# Mutating a nanobody against a DUF3006 domain-containing protein

The target was a DUF3006 domain-containing protein from Eubacteriales.

Target sequence: MKNLIIDRFESGFAICEGENGEFFGIDIKEVPQSAKEGSVLTINQEGQLTLNEEETKKRTQSIKGKMDKLKNKSRK

Starting nanobody, numbered sequentially along the chain: EVQLVESGGGLVQPGGSLRLSCAASGRTSILKSMAWFRQAPGQEREFVAGIVLSSGKTLYADSVRGRFTNSRDNSKNTLYLQMNSLRAEDTAVYYCAASRSYSGIILLTDSQYDYWGQGTLVTVSS

This is the structural model for those sequences.
């Protein structure tokens, strides 16, 4: 199982970065409809794609927590 | 197995055109995508254009979009790259690559491809 992060959409493809810095151009028809930039997709050994909502949430929540922490610091 | 043979390279003036061919032979039914890469002297090999074989859908690198066109013949054994409005920076050895992995996906990084041709040289010079 590999995690891919959607970097952008272009020309009917989702341009995704893999864990090792490799890039994939995934036909938009193969991408789950709820996926957007920053979504994490999982690809298995058979080439099947699924939206990794749990990992997408973790990454979104981690970024928000870091921003809130920085805001609190700047008040001092 | 699968063999890829490129042809159609040559010397052309800036603004000119060339058409590259990549003939695939052997067990070609296992292929899911094909792509063109290029490598200029002293540079890393870079993605140029790729095609999903099942649909014919093509993705182009930004540097060539609008100038280069991928296409195939009816047999789907030959991939073409029509190169128009050529520039000096297009000078490179052009490689054909093919993958048997991942339906509906174009692989944008050279290490992801299973099969490679030996390359054809394109020189754009006045």
């Amino acid at each position: 199982m590999k995690n891919l992060i959607i970097d952008r959409f272009e020309s009917g493809f989702a341009i995704c970065e893999g864990e090792n810095g490799e890039f994939f151009g995934i036909d938009i028809k193969e991408v789950p409809q709820s996926a957007k930039e920053g979504s994490v997709l999982t690809i298995n050994q058979e080439g099947q794609l699924t939206l990794n909502e749990e990992e997408t949430k973790k990454r979104t929540q981690s970024i928000k927590g870091k921003m809130d922490k920085l805001k609190n610091k700047s008040r001092k | 197995e699968v063999q890829l043979v490129e042809s159609g390279g040559g010397l052309v003036q800036p603004g000119g055109s060339l058409r590259l061919s990549c003939a695939a032979s052997g067990r070609t039914s296992i292929l899911k995508s094909m792509a063109w890469f290029r490598q200029a002297p002293g540079q890393e090999r870079e993605f140029v254009a790729g095609i999903v074989l099942s649909s014919g859908k093509t993705l182009y690198a930004d540097s060539v979009r609008g100038r280069f066109t991928n296409s195939r013949d009816n047999s789907k054994n030959t991939l073409y790259l029509q190169m128009n409005s050529l520039r000096a920076e297009d000078t490179a050895v052009y490689y054909c690559a093919a993958s048997r992995s991942y339906s509906g996906i174009i692989l944008l990084t050279d290490s992801q491809y299973d099969y490679w041709g030996q390359g054809t040289l394109v020189t754009v010079s006045s």

All structures and outcomes described here were computed, and none was verified by measurement.

1. The first mutant carried L59V in the nanobody's CDR2, where leucine rested against target F13 and I15. Predicted binding was greatly reduced, and the starting design remained the parent sequence. Valine reached only F13, while binder K57 lost its contact with that ring and its hydrogen bond to the target G12 backbone. The shorter side chain probably could not span this hydrophobic patch.

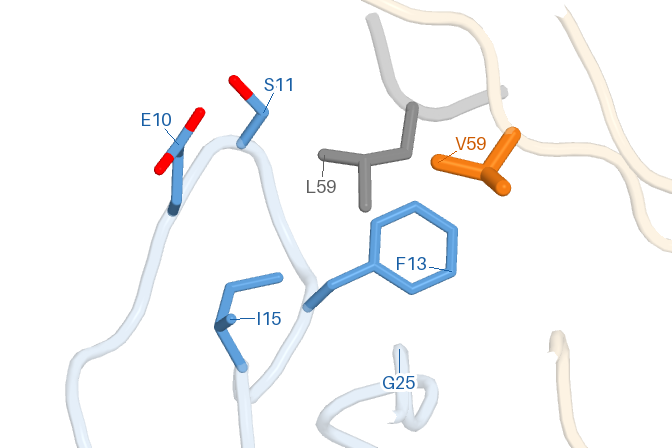
L59V near target F13 and I15, with the old side chain gray, the new one orange and target residues blue. In every panel, a dashed line is a polar contact in that particular model; the description keeps to bonds found in a majority of the models.

2. L108D changed a CDR3 leucine that contacted target I15, F23 and F24 and shared a backbone hydrogen bond with F23. The modelled interaction became far weaker, and the mutation was dropped. The nanobody could no longer be placed reliably, plausibly because burying a charged carboxylate among nonpolar side chains is costly.

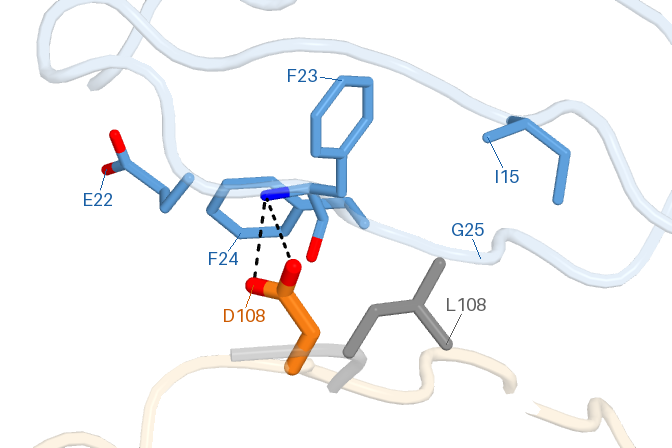
L108D beside target I15, F23 and F24.

3. K32R exchanged one basic residue for another in CDR1, where lysine had no persistent target contact. Predicted binding was essentially unchanged, and the parent sequence was kept. Arginine found no lasting partner either, suggesting that this position lay outside the interface.

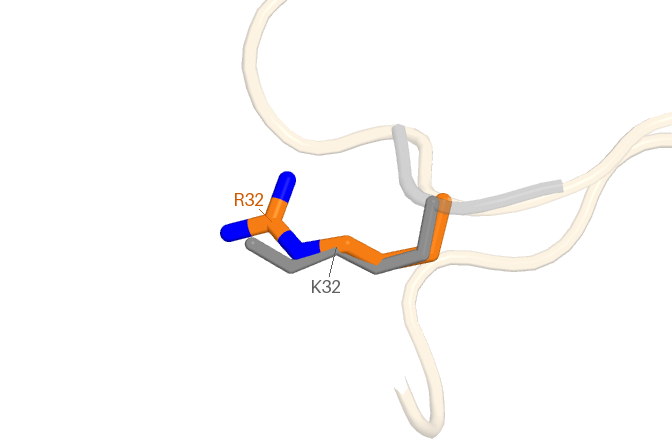
K32R, with no target residue near enough to be drawn.

4. In Q112S, serine replaced a CDR3 glutamine that lay against target E22. This mutant had lower predicted affinity and was set aside. Serine only grazed E22, apparently lacking the length to maintain the contact.

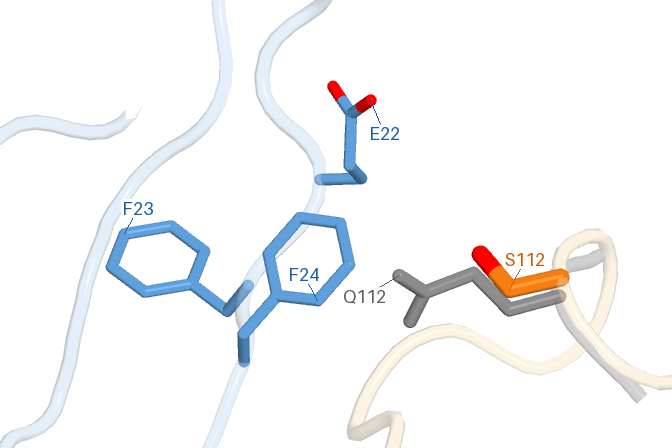
Q112S near target E22, F23 and F24.

5. L59D/I106G altered two residues that touched target F13. L59 also met target I15, and I106, in CDR3, formed a backbone hydrogen bond with target G25. The pair was far inferior by the score and was discarded. No dependable binding orientation emerged. Stripping hydrophobic cover from F13 was a likely cause, although the two effects could not be separated.

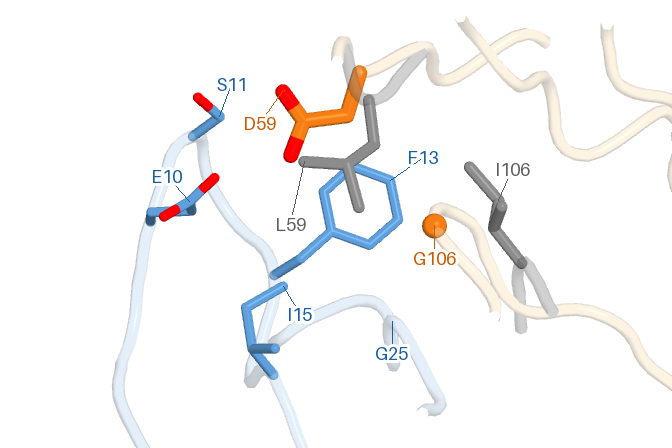
L59D/I106G laid onto the parent's pose, near target F13, I15 and G25.

6. T58Y/Q112Y placed tyrosines where a CDR2 threonine had brushed target F13 and glutamine had contacted target E22. Predicted affinity was much lower, so neither was retained. Y58 skimmed target S11 and F13, and Y112 touched and hydrogen-bonded to E22, but binder L108 lost target I15. One or both rings may have disturbed packing that mattered more than the new bond.

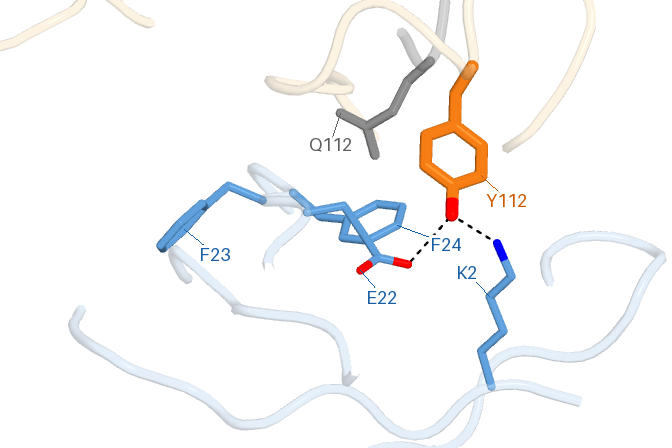
Q112Y with target K2, E22, F23 and F24.

7. T58S removed a methyl group from the same threonine at the edge of target F13. Predicted binding was improved, and this mutant became the parent sequence. Serine made the same marginal contact, so the interface offered no clear explanation for the gain.

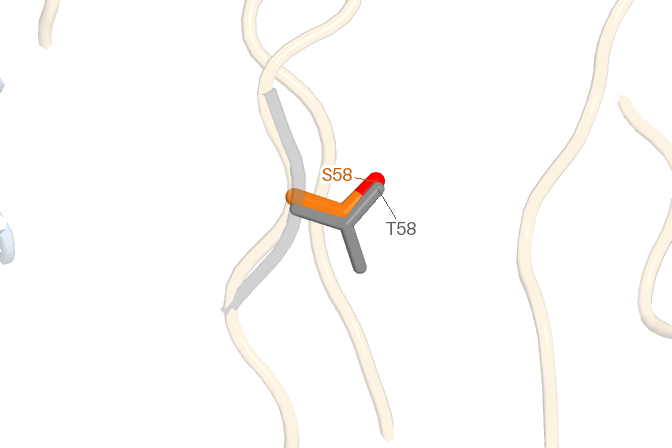
T58S, with no target residue within drawing distance.

8. G104Y/L108V changed a CDR3 glycine whose backbone bonded to that of target D27, along with the leucine on target I15, F23 and F24. The modelled interaction was much weaker, and the pair was rejected. Y104 kept its bond, contacted target I26, E30, G47 and L49, and hydrogen-bonded to the G47 backbone. V108 held only F23. Binder Y102 lost F24, while binder Q112 gained it but lost a hydrogen bond to the F23 backbone. Poorer packing at 108 may have outweighed the added contacts, though this mutant alone could not show that.

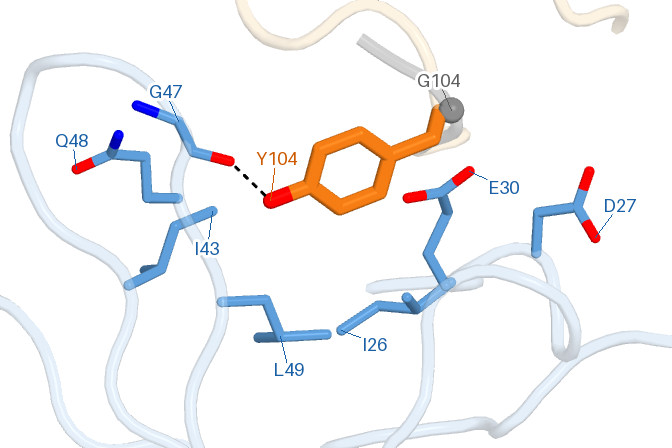
G104Y among target I26, D27, E30, G47 and L49.

9. I105F/Q112F replaced a CDR3 isoleucine lying on target F24 and I26, and the glutamine that touched target E22 and bonded to the F23 backbone. The combination was expected to reduce affinity sharply and was not kept. F105 added target I43 and L49, but F112 could not supply the hydrogen bond. Binder Y102 also lost target F24, and binder L108 lost target I15, suggesting that the extra bulk displaced neighbouring side chains.

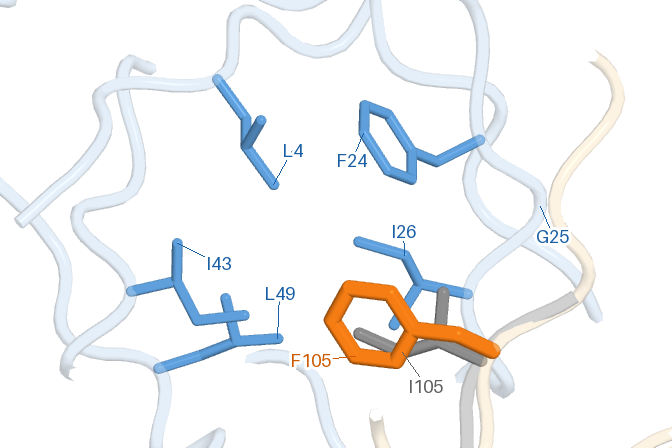
I105F beside target F24, I26, I43 and L49.

10. L108V/Q112Y combined mutations of the leucine covering target I15, F23 and F24 and the glutamine beside target E22, both hydrogen-bonded to the F23 backbone. Predicted binding fell steeply, and the parent sequence stood. The complex was too uncertain for contacts to be assigned. Altering two residues that held the same target strand may have loosened this end of CDR3.

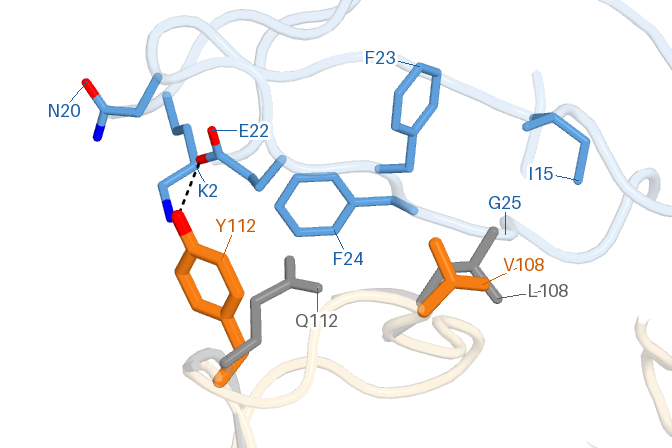
L108V/Q112Y near target I15, E22, F23 and F24.

11. I106V/L107F shortened the isoleucine on target F13 and enlarged the adjacent leucine on target F24. The mutant was inferior by the score and went no further. Both positions kept their partners, including the backbone bond to target G25. However, binder Y102 lost F24, binder L108 lost target I15, and binder Q112 lost its bond to target F23. The new shapes probably shifted how the loop sat.

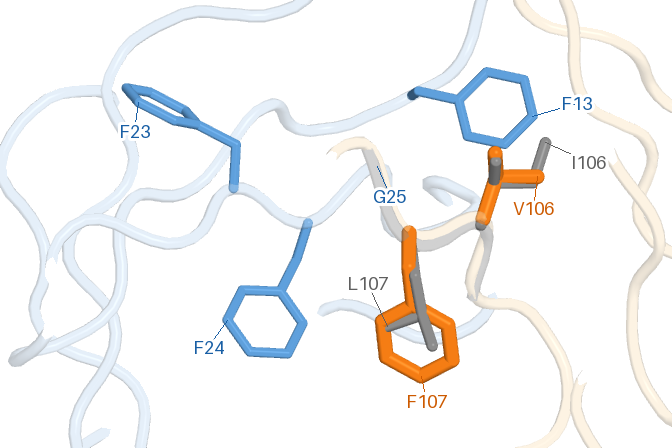
I106V/L107F with target F13, F23, F24 and G25.

12. K57H replaced a CDR2 lysine that contacted target G12, F13 and D27, with a hydrogen bond to the G12 backbone and a salt bridge to D27. Predicted affinity stayed about the same, and lysine was retained. Histidine touched F13 and hydrogen-bonded to D27, which apparently compensated for the lost interactions.

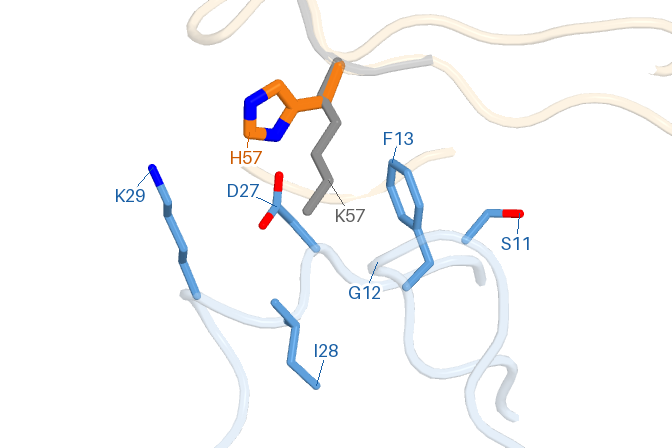
K57H near target G12, F13 and D27.

13. G104Y was next made alone, at the glycine paired through its backbone with target D27. The modelled interaction became stronger, and the mutation joined T58S in the parent sequence. Tyrosine preserved the bond and leaned against target E30, although binder Y102 lost target F24. The ring presumably added contact surface that glycine could not offer. The comparison also implicated L108V as the damaging mutation in mutant 8.

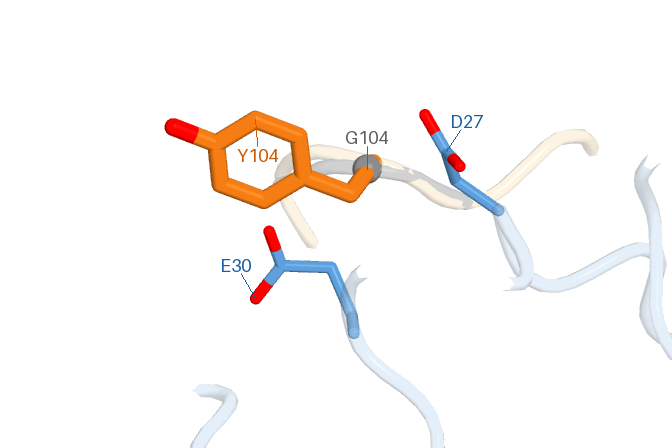
G104Y beside target D27 and E30.

14. V52L/S111Y changed a CDR2 valine touching target F13 and a CDR3 serine with no regular partner. Predicted affinity was higher, and both mutations were carried forward. L52 stayed on F13, while Y111 lay against target E22 and hydrogen-bonded to the target N20 backbone. These added contacts may have helped, as may a closer fit of leucine, but neither mutation was tested alone.

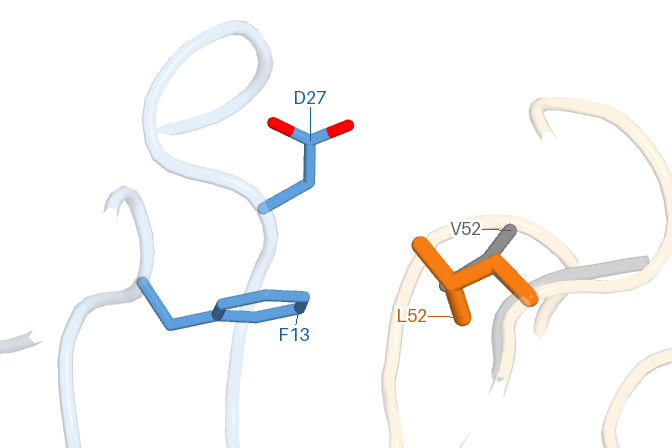
V52L with target F13 and D27.

15. I105N put an amide in place of the isoleucine spanning target F24 and I26. Predicted binding was reduced, so isoleucine stayed. Asparagine kept I26 but lost F24, consistent with a polar group being a poor match for this nonpolar surface.

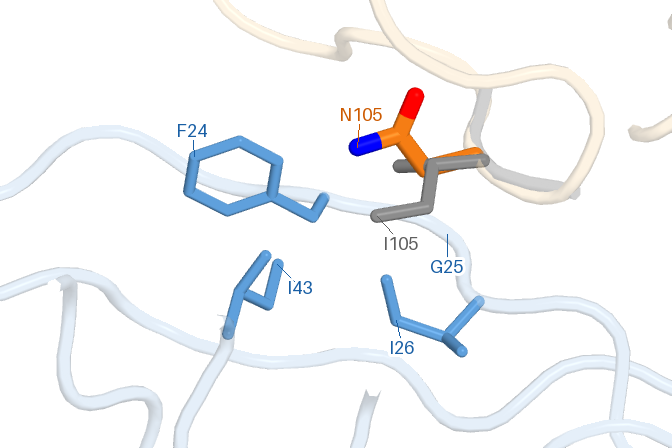
I105N near target F24 and I26.

16. L108D/T109R introduced opposite charges at the leucine on target I15, F23 and F24 and at the threonine that touched target E22 and bonded to the F23 backbone. The mutant proved far inferior by the score and was discarded. As with L108D alone, no reliable complex was obtained. Any attraction between arginine and E22 seemingly failed to offset a charge in the hydrophobic site.

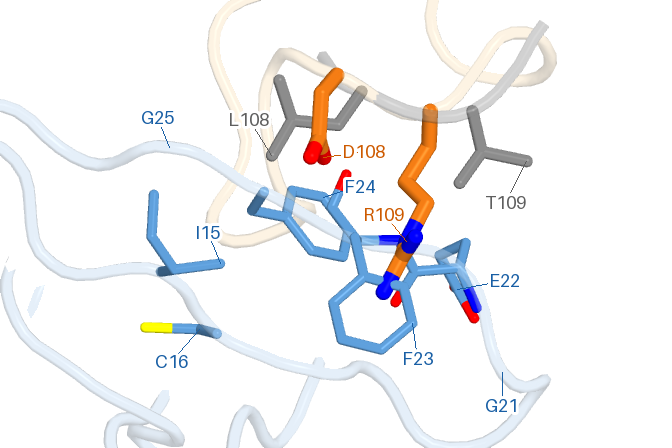
L108D/T109R superimposed on the parent's pose, near target I15, E22, F23 and F24.

17. I106F substituted an aromatic ring for the isoleucine that lay on target F13 and paired with the target G25 backbone. The modelled interaction weakened greatly, and the parent sequence was kept. Phenylalanine preserved both interactions and also pressed against G25. Binder R65, Y104 and I105 gained contacts with target S11, Q48 and I43, respectively, but binder L52 lost F13 and binder K57 lost target G12. The ring may have crowded CDR2 away from its site.

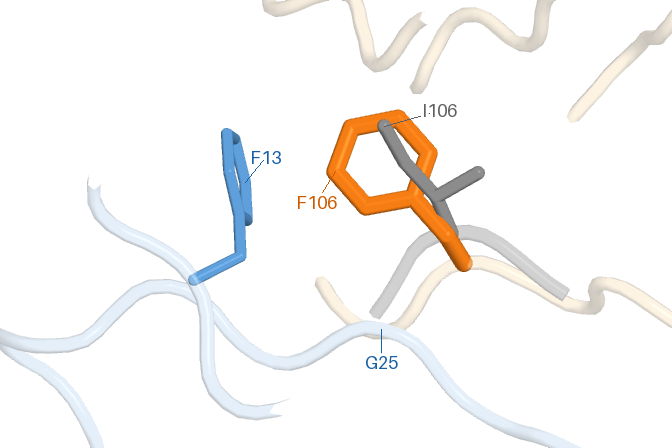
I106F beside target F13 and G25.

18. L107N exchanged the leucine on target F24 for a polar residue of similar size. This mutation was expected to reduce affinity and was not adopted. Asparagine made only glancing contact with target F23 and F24. Binder Q112 now reached F24, but binder K57 and I105 lost packing against target G12 and I26, respectively. Leucine's nonpolar surface had probably helped seat the loop.

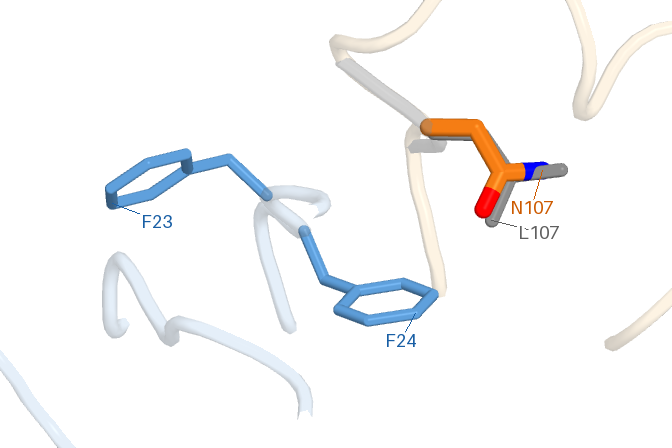
L107N with target F23 and F24.

19. Q112D placed aspartate where glutamine had rested against target E22. Predicted affinity was lower, and glutamine was retained. The new carboxylate sat near that of E22, and binder Y111 also lost its contact with E22. Repulsion between like charges was a likely cause, perhaps compounded by shorter reach, as with serine.

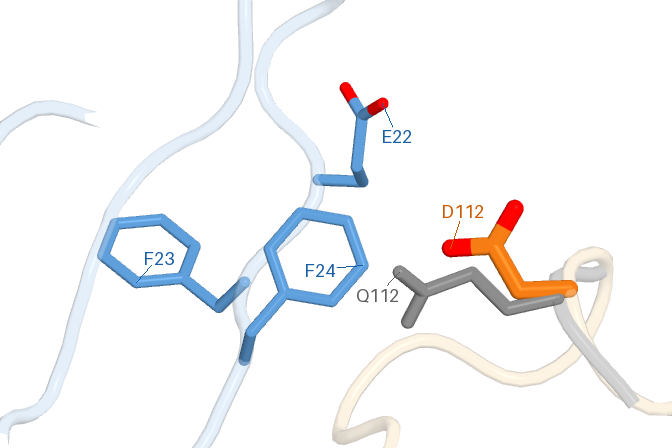
Q112D near target E22, F23 and F24.

The best design was mutant 14, which carried V52L/T58S/G104Y/S111Y. Its predicted binding was greatly improved over that of the starting nanobody, and its interface was modelled with confidence.

Final sequence: EVQLVESGGGLVQPGGSLRLSCAASGRTSILKSMAWFRQAPGQEREFVAGILLSSGKSLYADSVRGRFTNSRDNSKNTLYLQMNSLRAEDTAVYYCAASRSYSYIILLTDYQYDYWGQGTLVTVSS

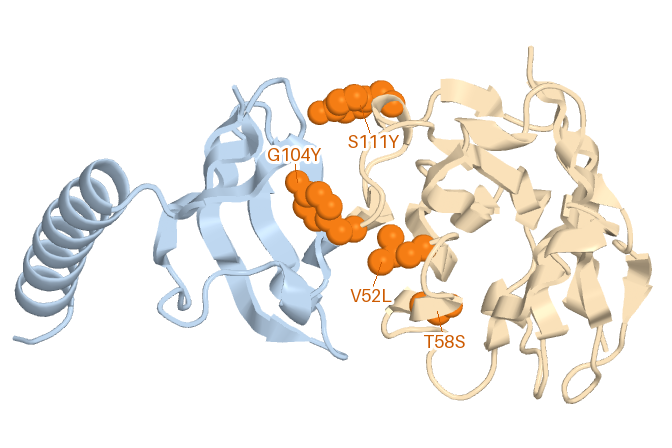
The final complex, with the target pale blue, the binder pale orange and the side chains of V52L/T58S/G104Y/S111Y as orange spheres.

The predictions favored a binder whose CDR3 ran along a target strand, with the backbones of binder residues 104, 106 and 108 hydrogen-bonded to target D27, G25 and F23. Medium-sized aliphatic side chains suited the surrounding hydrophobic surface: I105 on target F24 and I26, I106 on target F13, L107 on target F24, and especially L108 across target I15, F23 and F24. CDR2 completed the cover, with L52 on target F13 and L59 reaching both F13 and I15. Lysine and histidine served about equally at binder position 57, and serine was preferred to threonine at 58 for no evident reason.

The model allowed growth at the margins. Tyrosine was favored at binder position 104, where in the final complex it met target I26, E30, G47 and L49, and at 111 when introduced together with L52. Glutamine, long and neutral, remained the preferred residue at binder position 112, beside target E22.

The predictions argued against shortening binder L59 or L108, putting polar or charged groups in the hydrophobic core, and placing an acid next to target E22. They also disfavored phenylalanine at binder position 106 and every tested combination with an aromatic residue at 105, 107 or 112. New contacts generally did not pay when the established packing on target F13 and I15 was lost.